Side-chain chemistry of a minibinder for a whale shark plectin-like protein

How can a small helical protein cover exposed hydrophobic side chains while accommodating the charges beside them? This site on a plectin-like protein from Rhincodon typus poses that problem: its helices and loops present tryptophan, phenylalanine, leucine and isoleucine alongside aspartate, glutamate and lysine.

Target sequence: MEPENSSKRLYKDTAREAQQLEVFERWINYHLEKRQLSRRSVNVLQDLQDGEFFIIFLEALTGDLLPRITGLWFLLTFFTYWRRKWNLEIAFTYLEQQQINLGNISINEILSGNPDVILQLMGNLVAHYEVIIPEQGYSLKQQTVFI

Starting binder, 76 residues: MSSRQHRRAFDIAVKVLEKMLEELEEDEEDDDDDEDDDDVDALRAPLEEVLDYAREHGIEGREELRRLIRRFLRRR

Predicted starting complex, target first:
Amino acid sequence: MEPENSSKRLYKDTAREAQQLEVFERWINYHLEKRQLSRRSVNVLQDLQDGEFFIIFLEALTGDLLPRITGLWFLLTFFTYWRRKWNLEIAFTYLEQQQINLGNISINEILSGNPDVILQLMGNLVAHYEVIIPEQGYSLKQQTVFI
Amino acid sequence: MSSRQHRRAFDIAVKVLEKMLEELEEDEEDDDDDEDDDDVDALRAPLEEVLDYAREHGIEGREELRRLIRRFLRRR
């Protein structure tokens, strides 16, 4: 299961993945800043894995209102897994109602922090909400291109 | 506009809550007895939050949601 062939393919793409994650992080933070929110993504993989942050981002991106479970009031309530799963279910239900192509992405794959899945999710969101997808390499200084 | 957004948020929360309750009932029948119903308790606060949310934002009576919450709490 762990053949180096699989790791070699993913490992060779790891630098590209890191660049893509950085571009998506800037895209996320641009929309948060545009709404004058103080929250920022510092690790896209962990931040999307945390369903509450994902909902906050979707609210900033769309202007819609979504329910969510805040982590602050439930720190001692239960397993982080259920809180994250609940918030991710909310986000995905909303996205399906928006008829966004989620492909075969499952919430369990997001919860595991799989970078390929998270990159696919982010790419689908950019494609739907921005209509303009840069051909190659988002420039760090071209945040307005996302609009 | 704001009323429509609140209604959508409420409907999403209800749909997700129903899905999570169904998952818990299936798992509980198998053998998750190590945690003494901790998974059910993990969903209690979200259920109460949905109800409070509906009342605070004037979402019209979701009697089915109230009956669902009441049934869930009473089974305990």

Every structure and binding outcome here is computed, and none is measured. In the starting model, the binder's first helix runs from the target loop around Leu65 to the target helix bearing Trp86, while its second helix meets target Ile69, Phe74, Trp82 and Trp86. All substitutions are in the binder, and each mutant is built from and compared with the incumbent, the best design so far.

1. Which direction does predicted affinity move with glycine in place of Ala9? Result: Downward. In the incumbent, this first-helix alanine rests against target Leu65 and Leu66, whereas the mutant cannot be placed reliably on the target. Glycine removes the contacting methyl group and tends to loosen helices, and either effect could explain the loss. Alanine stays.

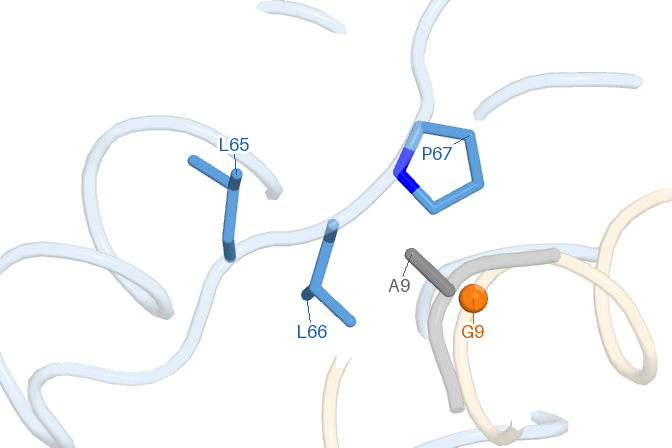
Glycine (orange) in place of Ala9 (gray), with target Leu65, Leu66 and Pro67 in blue. Only one of the repeated predictions is pictured each time, with dashes for its possible hydrogen bonds; the text follows the consensus of the predictions, so the two can differ.

2. What would you expect tyrosine in place of Lys15 to do to binding strength, if anything? Result: Probably weaken it, according to the prediction. The lysine, on the first helix, only grazes target Thr93 and Gln97, yet the mutant has no dependable bound arrangement. Such light contacts explain little, though a rigid ring may suit this edge less well than a flexible, charged chain.

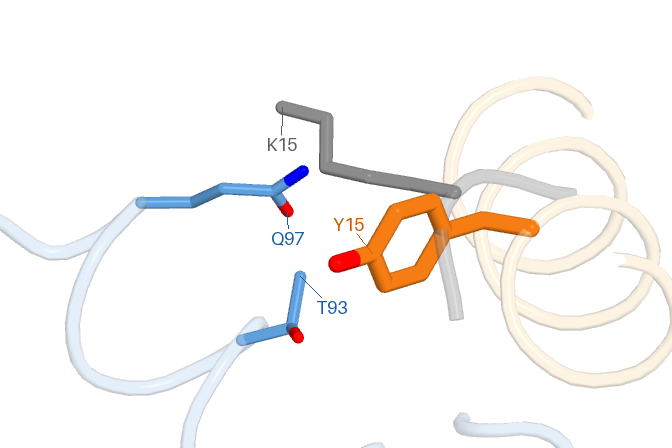
Tyrosine in place of Lys15, beside target Thr93 and Gln97.

3. What happens to affinity with glutamine in place of Asp39 and arginine in place of Asp41? Result: Predicted affinity rises, and this mutant becomes the incumbent. On the second helix, position 39 lies against target Trp82 before and after, while position 41 makes no lasting contact in either form. Binder Ala45 gains target Trp73, although binder Gln5 loses its hydrogen bond to the backbone of target Gly63 and binder Ala9 leaves target Leu66. Easing charge repulsion in a very acidic stretch of the binder may help, but neither substitution can be credited alone.

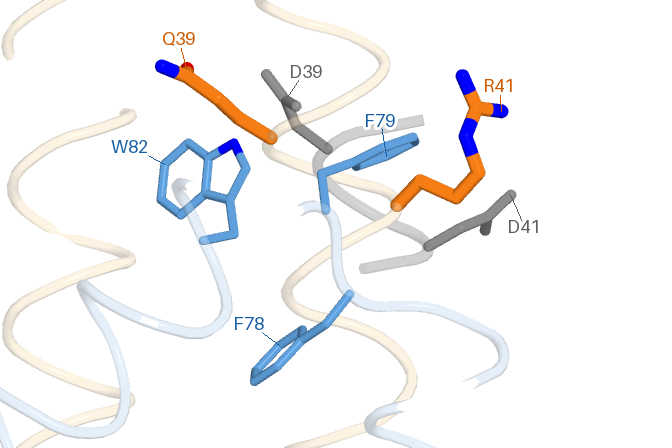
Glutamine in place of Asp39 and arginine in place of Asp41, with target Phe78, Phe79 and Trp82.

4. Is the mutant with leucine in place of both Ala9 and Glu49 affinity-enhancing, affinity-reducing or neutral? Result: Strongly affinity-reducing, as modelled. In the incumbent, Ala9 sits against target Leu65 and Pro67, and Glu49, on the second helix, against target Ile69 and Trp73. No convincing complex emerges for the mutant. Leucine may be too large for position 9, but the paired change leaves the cause open.

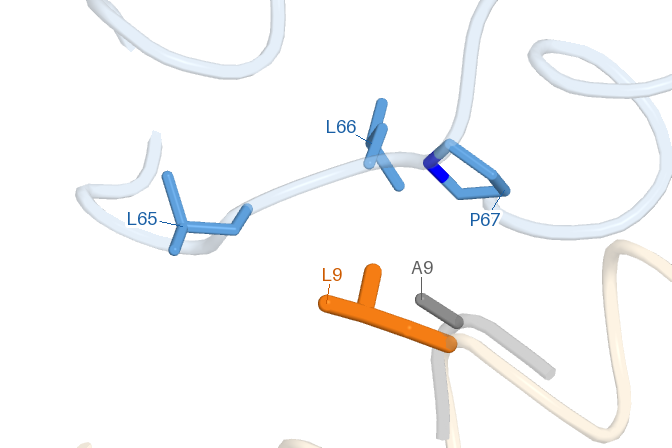
Leucine in place of Ala9, with target Leu65, Leu66 and Pro67.

5. How would you characterise the impact on the bound state of alanine in place of Lys19? Result: The modelled bound state is destabilised. This first-helix lysine lies along target Glu89 and forms a salt bridge with it. Alanine has neither the reach nor the charge to do so, which plausibly explains why the mutant's placement becomes uncertain.

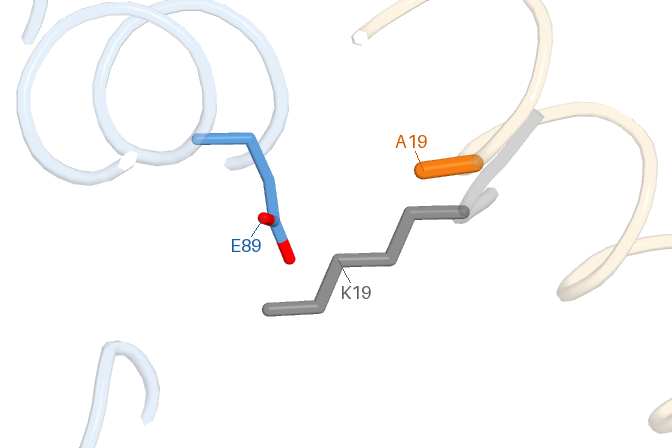
Alanine in place of Lys19, with target Glu89.

6. Which way does predicted affinity move with tyrosine in place of Gln39? Result: Essentially nowhere, so glutamine stays. Both side chains lean on target Trp82. Elsewhere, binder Ala9 regains target Leu66, while binder Glu49 loses target Ile69. An aromatic ring apparently offers this tryptophan little beyond what a neutral amide already supplies.

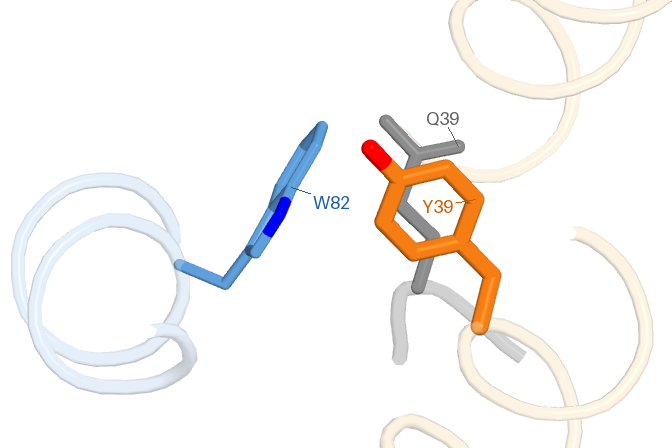
Tyrosine in place of Gln39 near target Trp82, with the old binder laid onto the new pose.

7. What, if anything, would you expect phenylalanine in place of Gln5 to do to binding? Result: Probably weaken it greatly, the prediction says. Near the start of the first helix, the glutamine only brushes target Gly63 and Leu65, and the mutant finds no well-defined position. A bulky ring may fit poorly beside this loop's backbone, though the slight original contacts do not account for so large a loss.

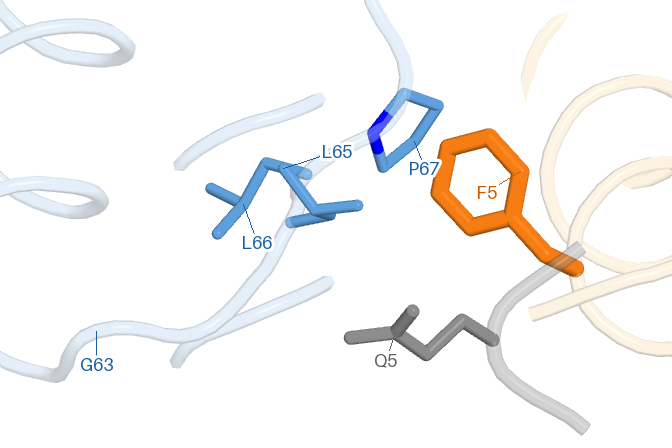
Phenylalanine in place of Gln5, with target Gly63, Leu65, Leu66 and Pro67.

8. What happens to affinity when tryptophan is introduced in place of Ile12? Result: Predicted affinity falls sharply. The isoleucine projects from the first helix into a hollow lined by target Pro67, Ile90, Thr93, Tyr94 and Gln97. With tryptophan, the complex cannot be modelled with confidence. The likely reason is shape, since a space suited to a branched aliphatic group may not admit a broad indole ring.

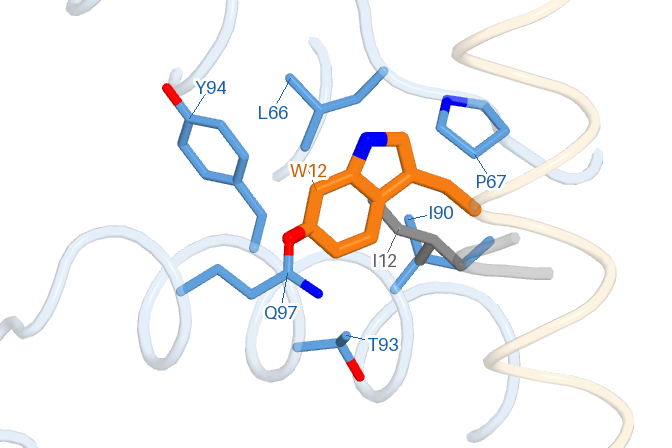
Tryptophan in place of Ile12, among target Leu66, Pro67, Ile90, Thr93, Tyr94 and Gln97.

9. Would you classify tyrosine in place of Glu49 as affinity-enhancing, affinity-reducing or neutral? Result: Affinity-enhancing in the prediction, and it is carried forward. The glutamate lies against target Ile69 and Trp73; the tyrosine keeps Ile69 and exchanges Trp73 for target Pro67. An uncharged ring probably suits these nonpolar neighbours better than a carboxylate, which is costly to withdraw from water.

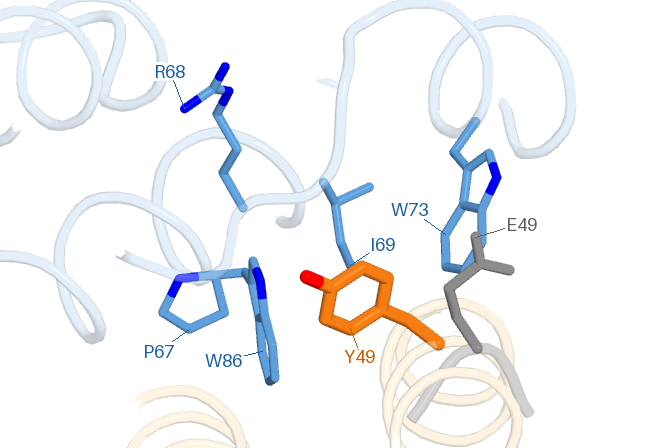
Tyrosine in place of Glu49, with target Pro67, Arg68, Ile69, Trp73 and Trp86.

10. How does leucine in place of Ala13 affect the bound state? Result: Its computed stability is about the same, and alanine stays. From the first helix, leucine keeps alanine's contacts with target Pro67 and Trp86 and adds target Ile90. Other contacts shuffle: binder Val50 gains target Trp86, for example, while binder Ile12 loses target Gln97 and binder Tyr49 loses target Pro67. The extra bulk seems tolerated, with gains and losses roughly cancelling.

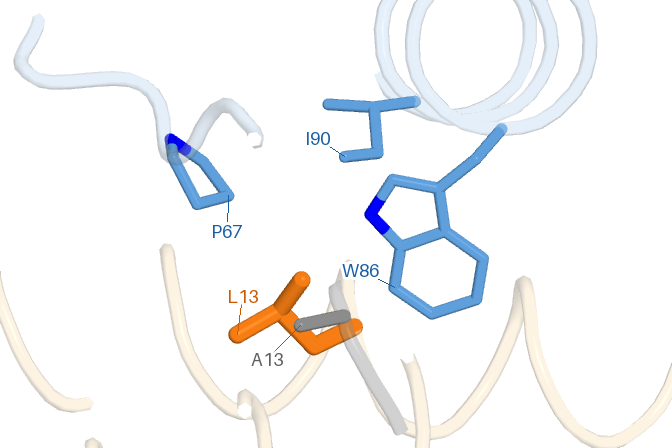
Leucine in place of Ala13, with target Pro67, Trp86 and Ile90.

11. In which direction does methionine in place of Ala45 move predicted affinity? Result: It stays roughly put, and the incumbent is retained. This second-helix alanine skims target Ile69 and Trp73. Methionine settles more fully against that tryptophan, while binder Ala42 loses target Phe79. The cost of ordering a long, flexible chain may offset the added contact.

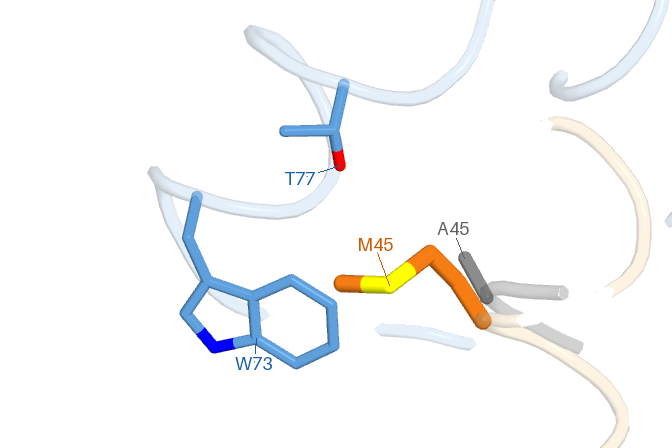
Methionine in place of Ala45, with target Trp73 and Thr77.

12. What would you expect arginine in place of Val16 to do to the strength of binding? Result: It is predicted to weaken it severely. The valine, midway along the first helix, nestles among target Trp86, Glu89 and Ile90, and the mutant yields no trustworthy complex. Although arginine could in principle pair with that glutamate, the position appears to need a compact, nonpolar group.

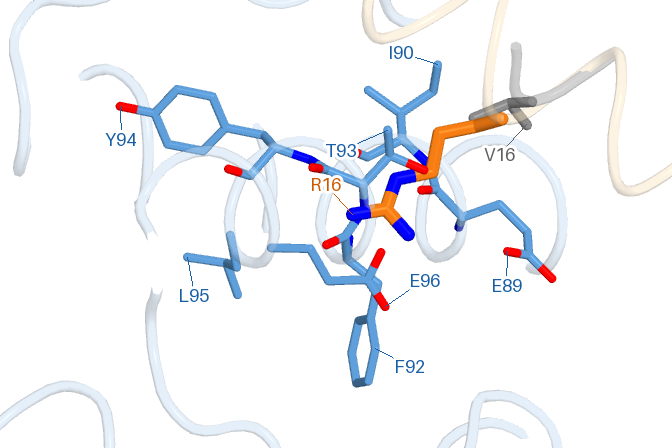
Arginine in place of Val16, laid onto the earlier design's pose, with target residues including Glu89, Ile90, Thr93 and Tyr94.

13. What happens to affinity with isoleucine in place of Ala42? Result: Predicted affinity holds about steady, so alanine remains. On the second helix, alanine touches target Phe79 and Trp82, whereas isoleucine keeps only Trp82. Binder Gln39 also loses that tryptophan, and binder Met20 loses target Lys85. The larger side chain seems to redistribute packing without improving it.

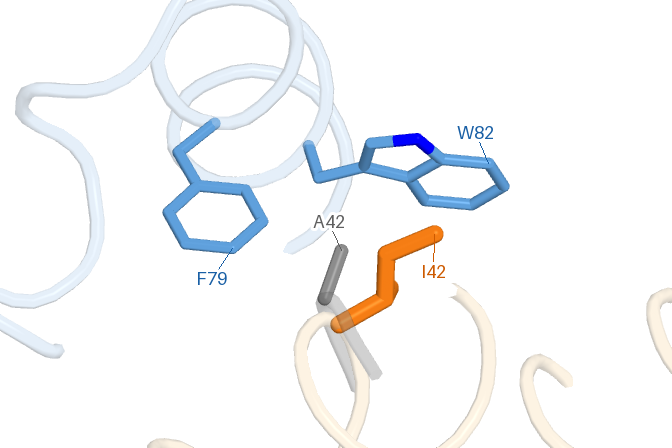
Isoleucine in place of Ala42, with target Phe79 and Trp82.

14. Is proline in place of Ala45 affinity-enhancing, affinity-reducing or neutral? Result: Affinity-enhancing, as computed, and this mutant becomes the incumbent. Where alanine only skims target Ile69 and Trp73, proline fits against target Phe74, Thr77 and Phe78. Binder Pro46 trades target Ile69 for Phe78, binder Tyr49 gains target Phe74, and binder Ala42 loses target Phe79. Proline often disrupts helices, but here its compact, rigid ring may match the aromatic patch in a way that flexible methionine does not.

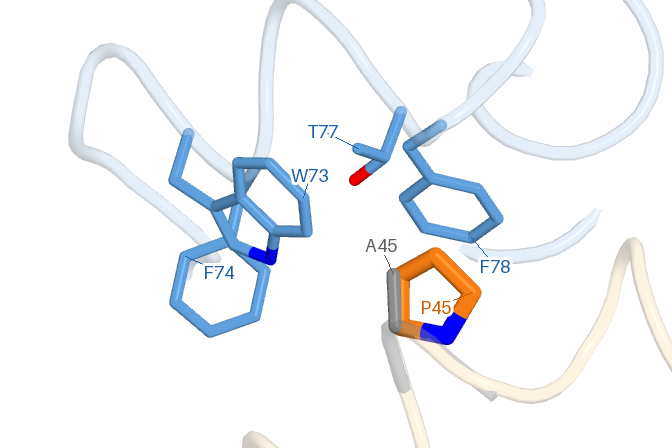
Proline in place of Ala45, with target Trp73, Phe74, Thr77 and Phe78.

15. How would you characterise the bound state with glycine in place of Ala42 and phenylalanine in place of Tyr49? Result: Greatly destabilised, in the model. In the incumbent, Ala42 meets target Trp82, while Tyr49 contacts target Pro67, Arg68, Ile69 and Phe74 and hydrogen-bonds to the backbone of that arginine. The mutant shifts on the target, and neither new residue keeps a steady contact. The missing hydroxyl, a second helix loosened by glycine, or both could be responsible.

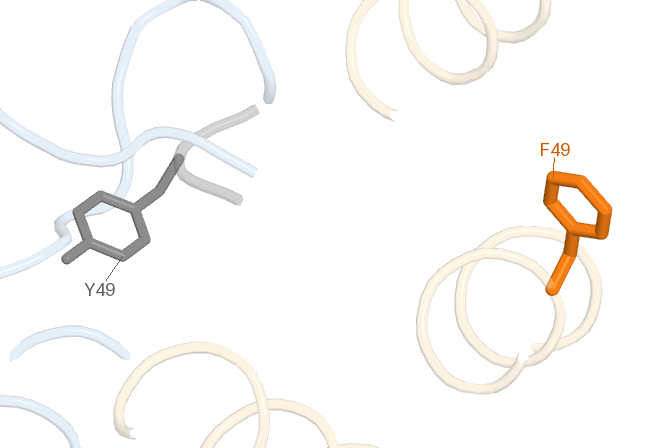
Phenylalanine in place of Tyr49, with the old binder laid onto the new pose and no target residue close enough to draw.

16. Which direction does predicted affinity move with glutamine in place of Pro46 and leucine in place of Phe72? Result: Steeply downward. Binder Pro46 rests on target Phe78 and Trp86, but the glutamine holds neither, and the binder changes position. Position 72, on the third helix, has no lasting target contact before or after. Losing proline's fit against the aromatic rings is a plausible cause, although an effect of leucine on the binder's own fold cannot be excluded.

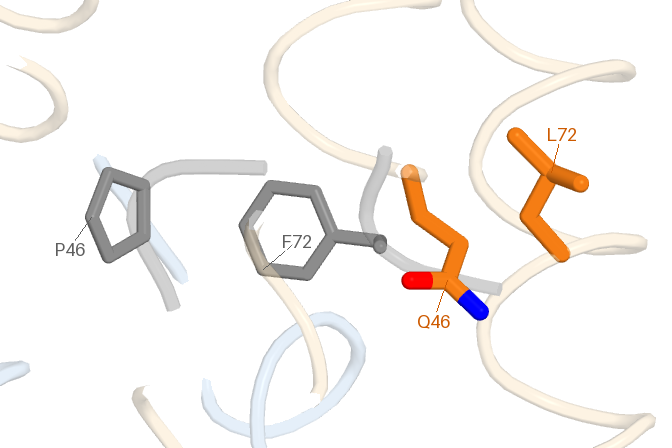
Glutamine in place of Pro46 and leucine in place of Phe72, with the old binder laid onto the new pose and no target residue near enough to show.

17. What would you expect arginine in place of His6, together with tryptophan in place of Tyr53, to do to binding? Result: Probably weaken it greatly, by the prediction. On the first helix, histidine lies against target Leu65, which arginine scarcely reaches. On the second, tryptophan engages target Leu65 and Pro67, where tyrosine only grazes Leu65. Meanwhile binder Arg8, Ala13 and Met20 lose their packing with target Asp64, Trp86 and Glu89, respectively. The pair may unseat the first helix, though their separate effects are unknown.

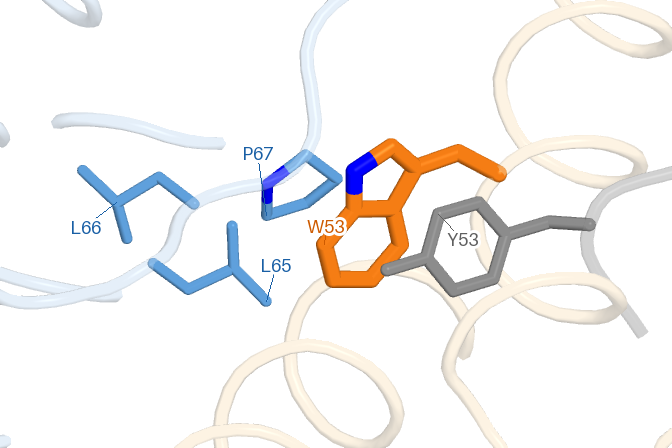
Tryptophan in place of Tyr53, with target Leu65, Leu66 and Pro67.

18. What happens to affinity when asparagine is introduced in place of Val16? Result: Predicted affinity falls a long way. Valine's fit among target Trp86, Glu89 and Ile90 gives way to an uncertain placement of the binder. Asparagine is close to valine in size, so its failure alongside arginine's suggests that polarity is poorly tolerated here. Its low helix propensity may add to the penalty.

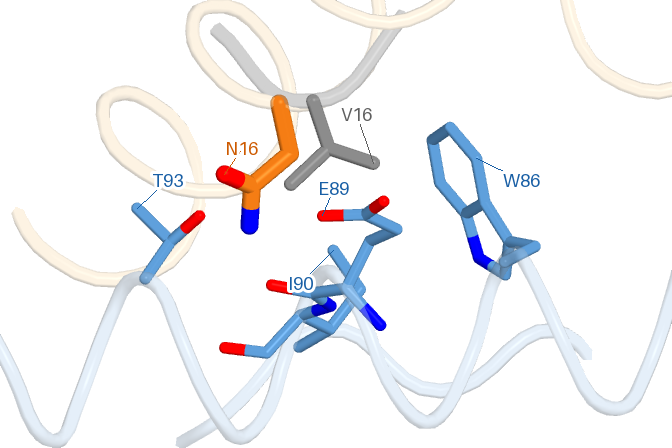
Asparagine in place of Val16, laid onto the earlier design's pose, with target Trp86, Glu89, Ile90 and Thr93.

19. How would you classify leucine in place of Asp27: affinity-enhancing, affinity-reducing or neutral? Result: Strongly affinity-reducing, as predicted. The aspartate sits in a binder loop with no regular target partner. Leucine reaches target Trp82, but the binder shifts, and despite some gains elsewhere its Met1, Arg8 and Ala13 lose packing with target Leu65, Asp64 and Trp86, respectively. The new hydrophobic contact may come at the price of a poorer overall fit.

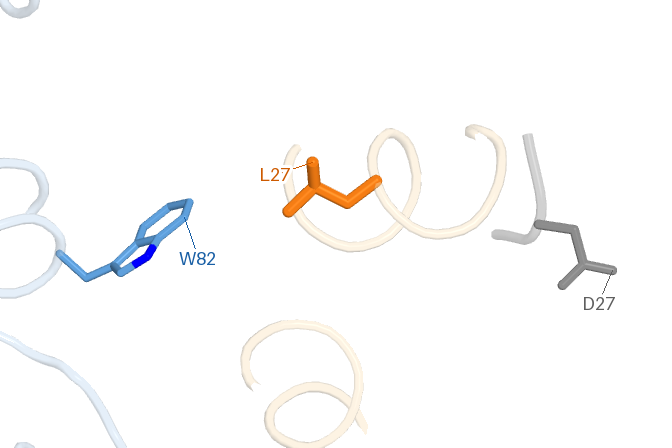
Leucine in place of Asp27 near target Trp82, with the old binder laid onto the new pose.

The best design overall is mutant 14, which carries glutamine in place of Asp39, arginine in place of Asp41, proline in place of Ala45 and tyrosine in place of Glu49. It is predicted to bind far better than the starting design, and its interface is modelled with confidence.

Final sequence: MSSRQHRRAFDIAVKVLEKMLEELEEDEEDDDDDEDDDQVRALRPPLEYVLDYAREHGIEGREELRRLIRRFLRRR

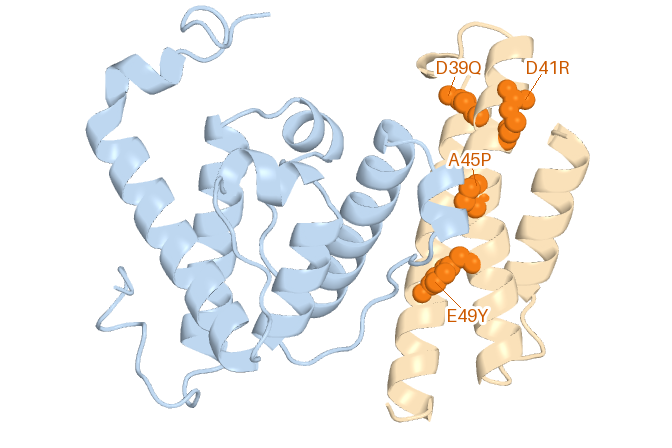
The whole final complex, with the target pale blue, the binder pale orange and the side chains that differ from the start as orange spheres.

Along the binder's first helix, the predictions favor nonpolar side chains of modest size: alanine at 9 against target Leu65 and Pro67, isoleucine at 12 between target Pro67, Ile90 and Tyr94, and valine at 16 beside target Trp86. They also favor lysine at 19, paired with target Glu89. Binder Arg8 and Glu23 form further modelled salt bridges with target Asp64 and Lys85, though no mutant tests them.

On the second helix, they favor proline at 45 against target Phe74 and Phe78, probably proline at 46 against target Phe78 and Trp86, and tyrosine at 49, which can both cover the target loop and hydrogen-bond to its backbone. Glutamine at 39 and arginine at 41 are preferred to aspartates as a pair. Extra bulk at 13, 39 or 42 is tolerated without benefit. The predictions argue against glycine at 9, aromatic rings at 5, 12 or 15, polar groups at 16 and leucine at 27, and more generally against gaining a local contact at the expense of the way both helices sit on the target.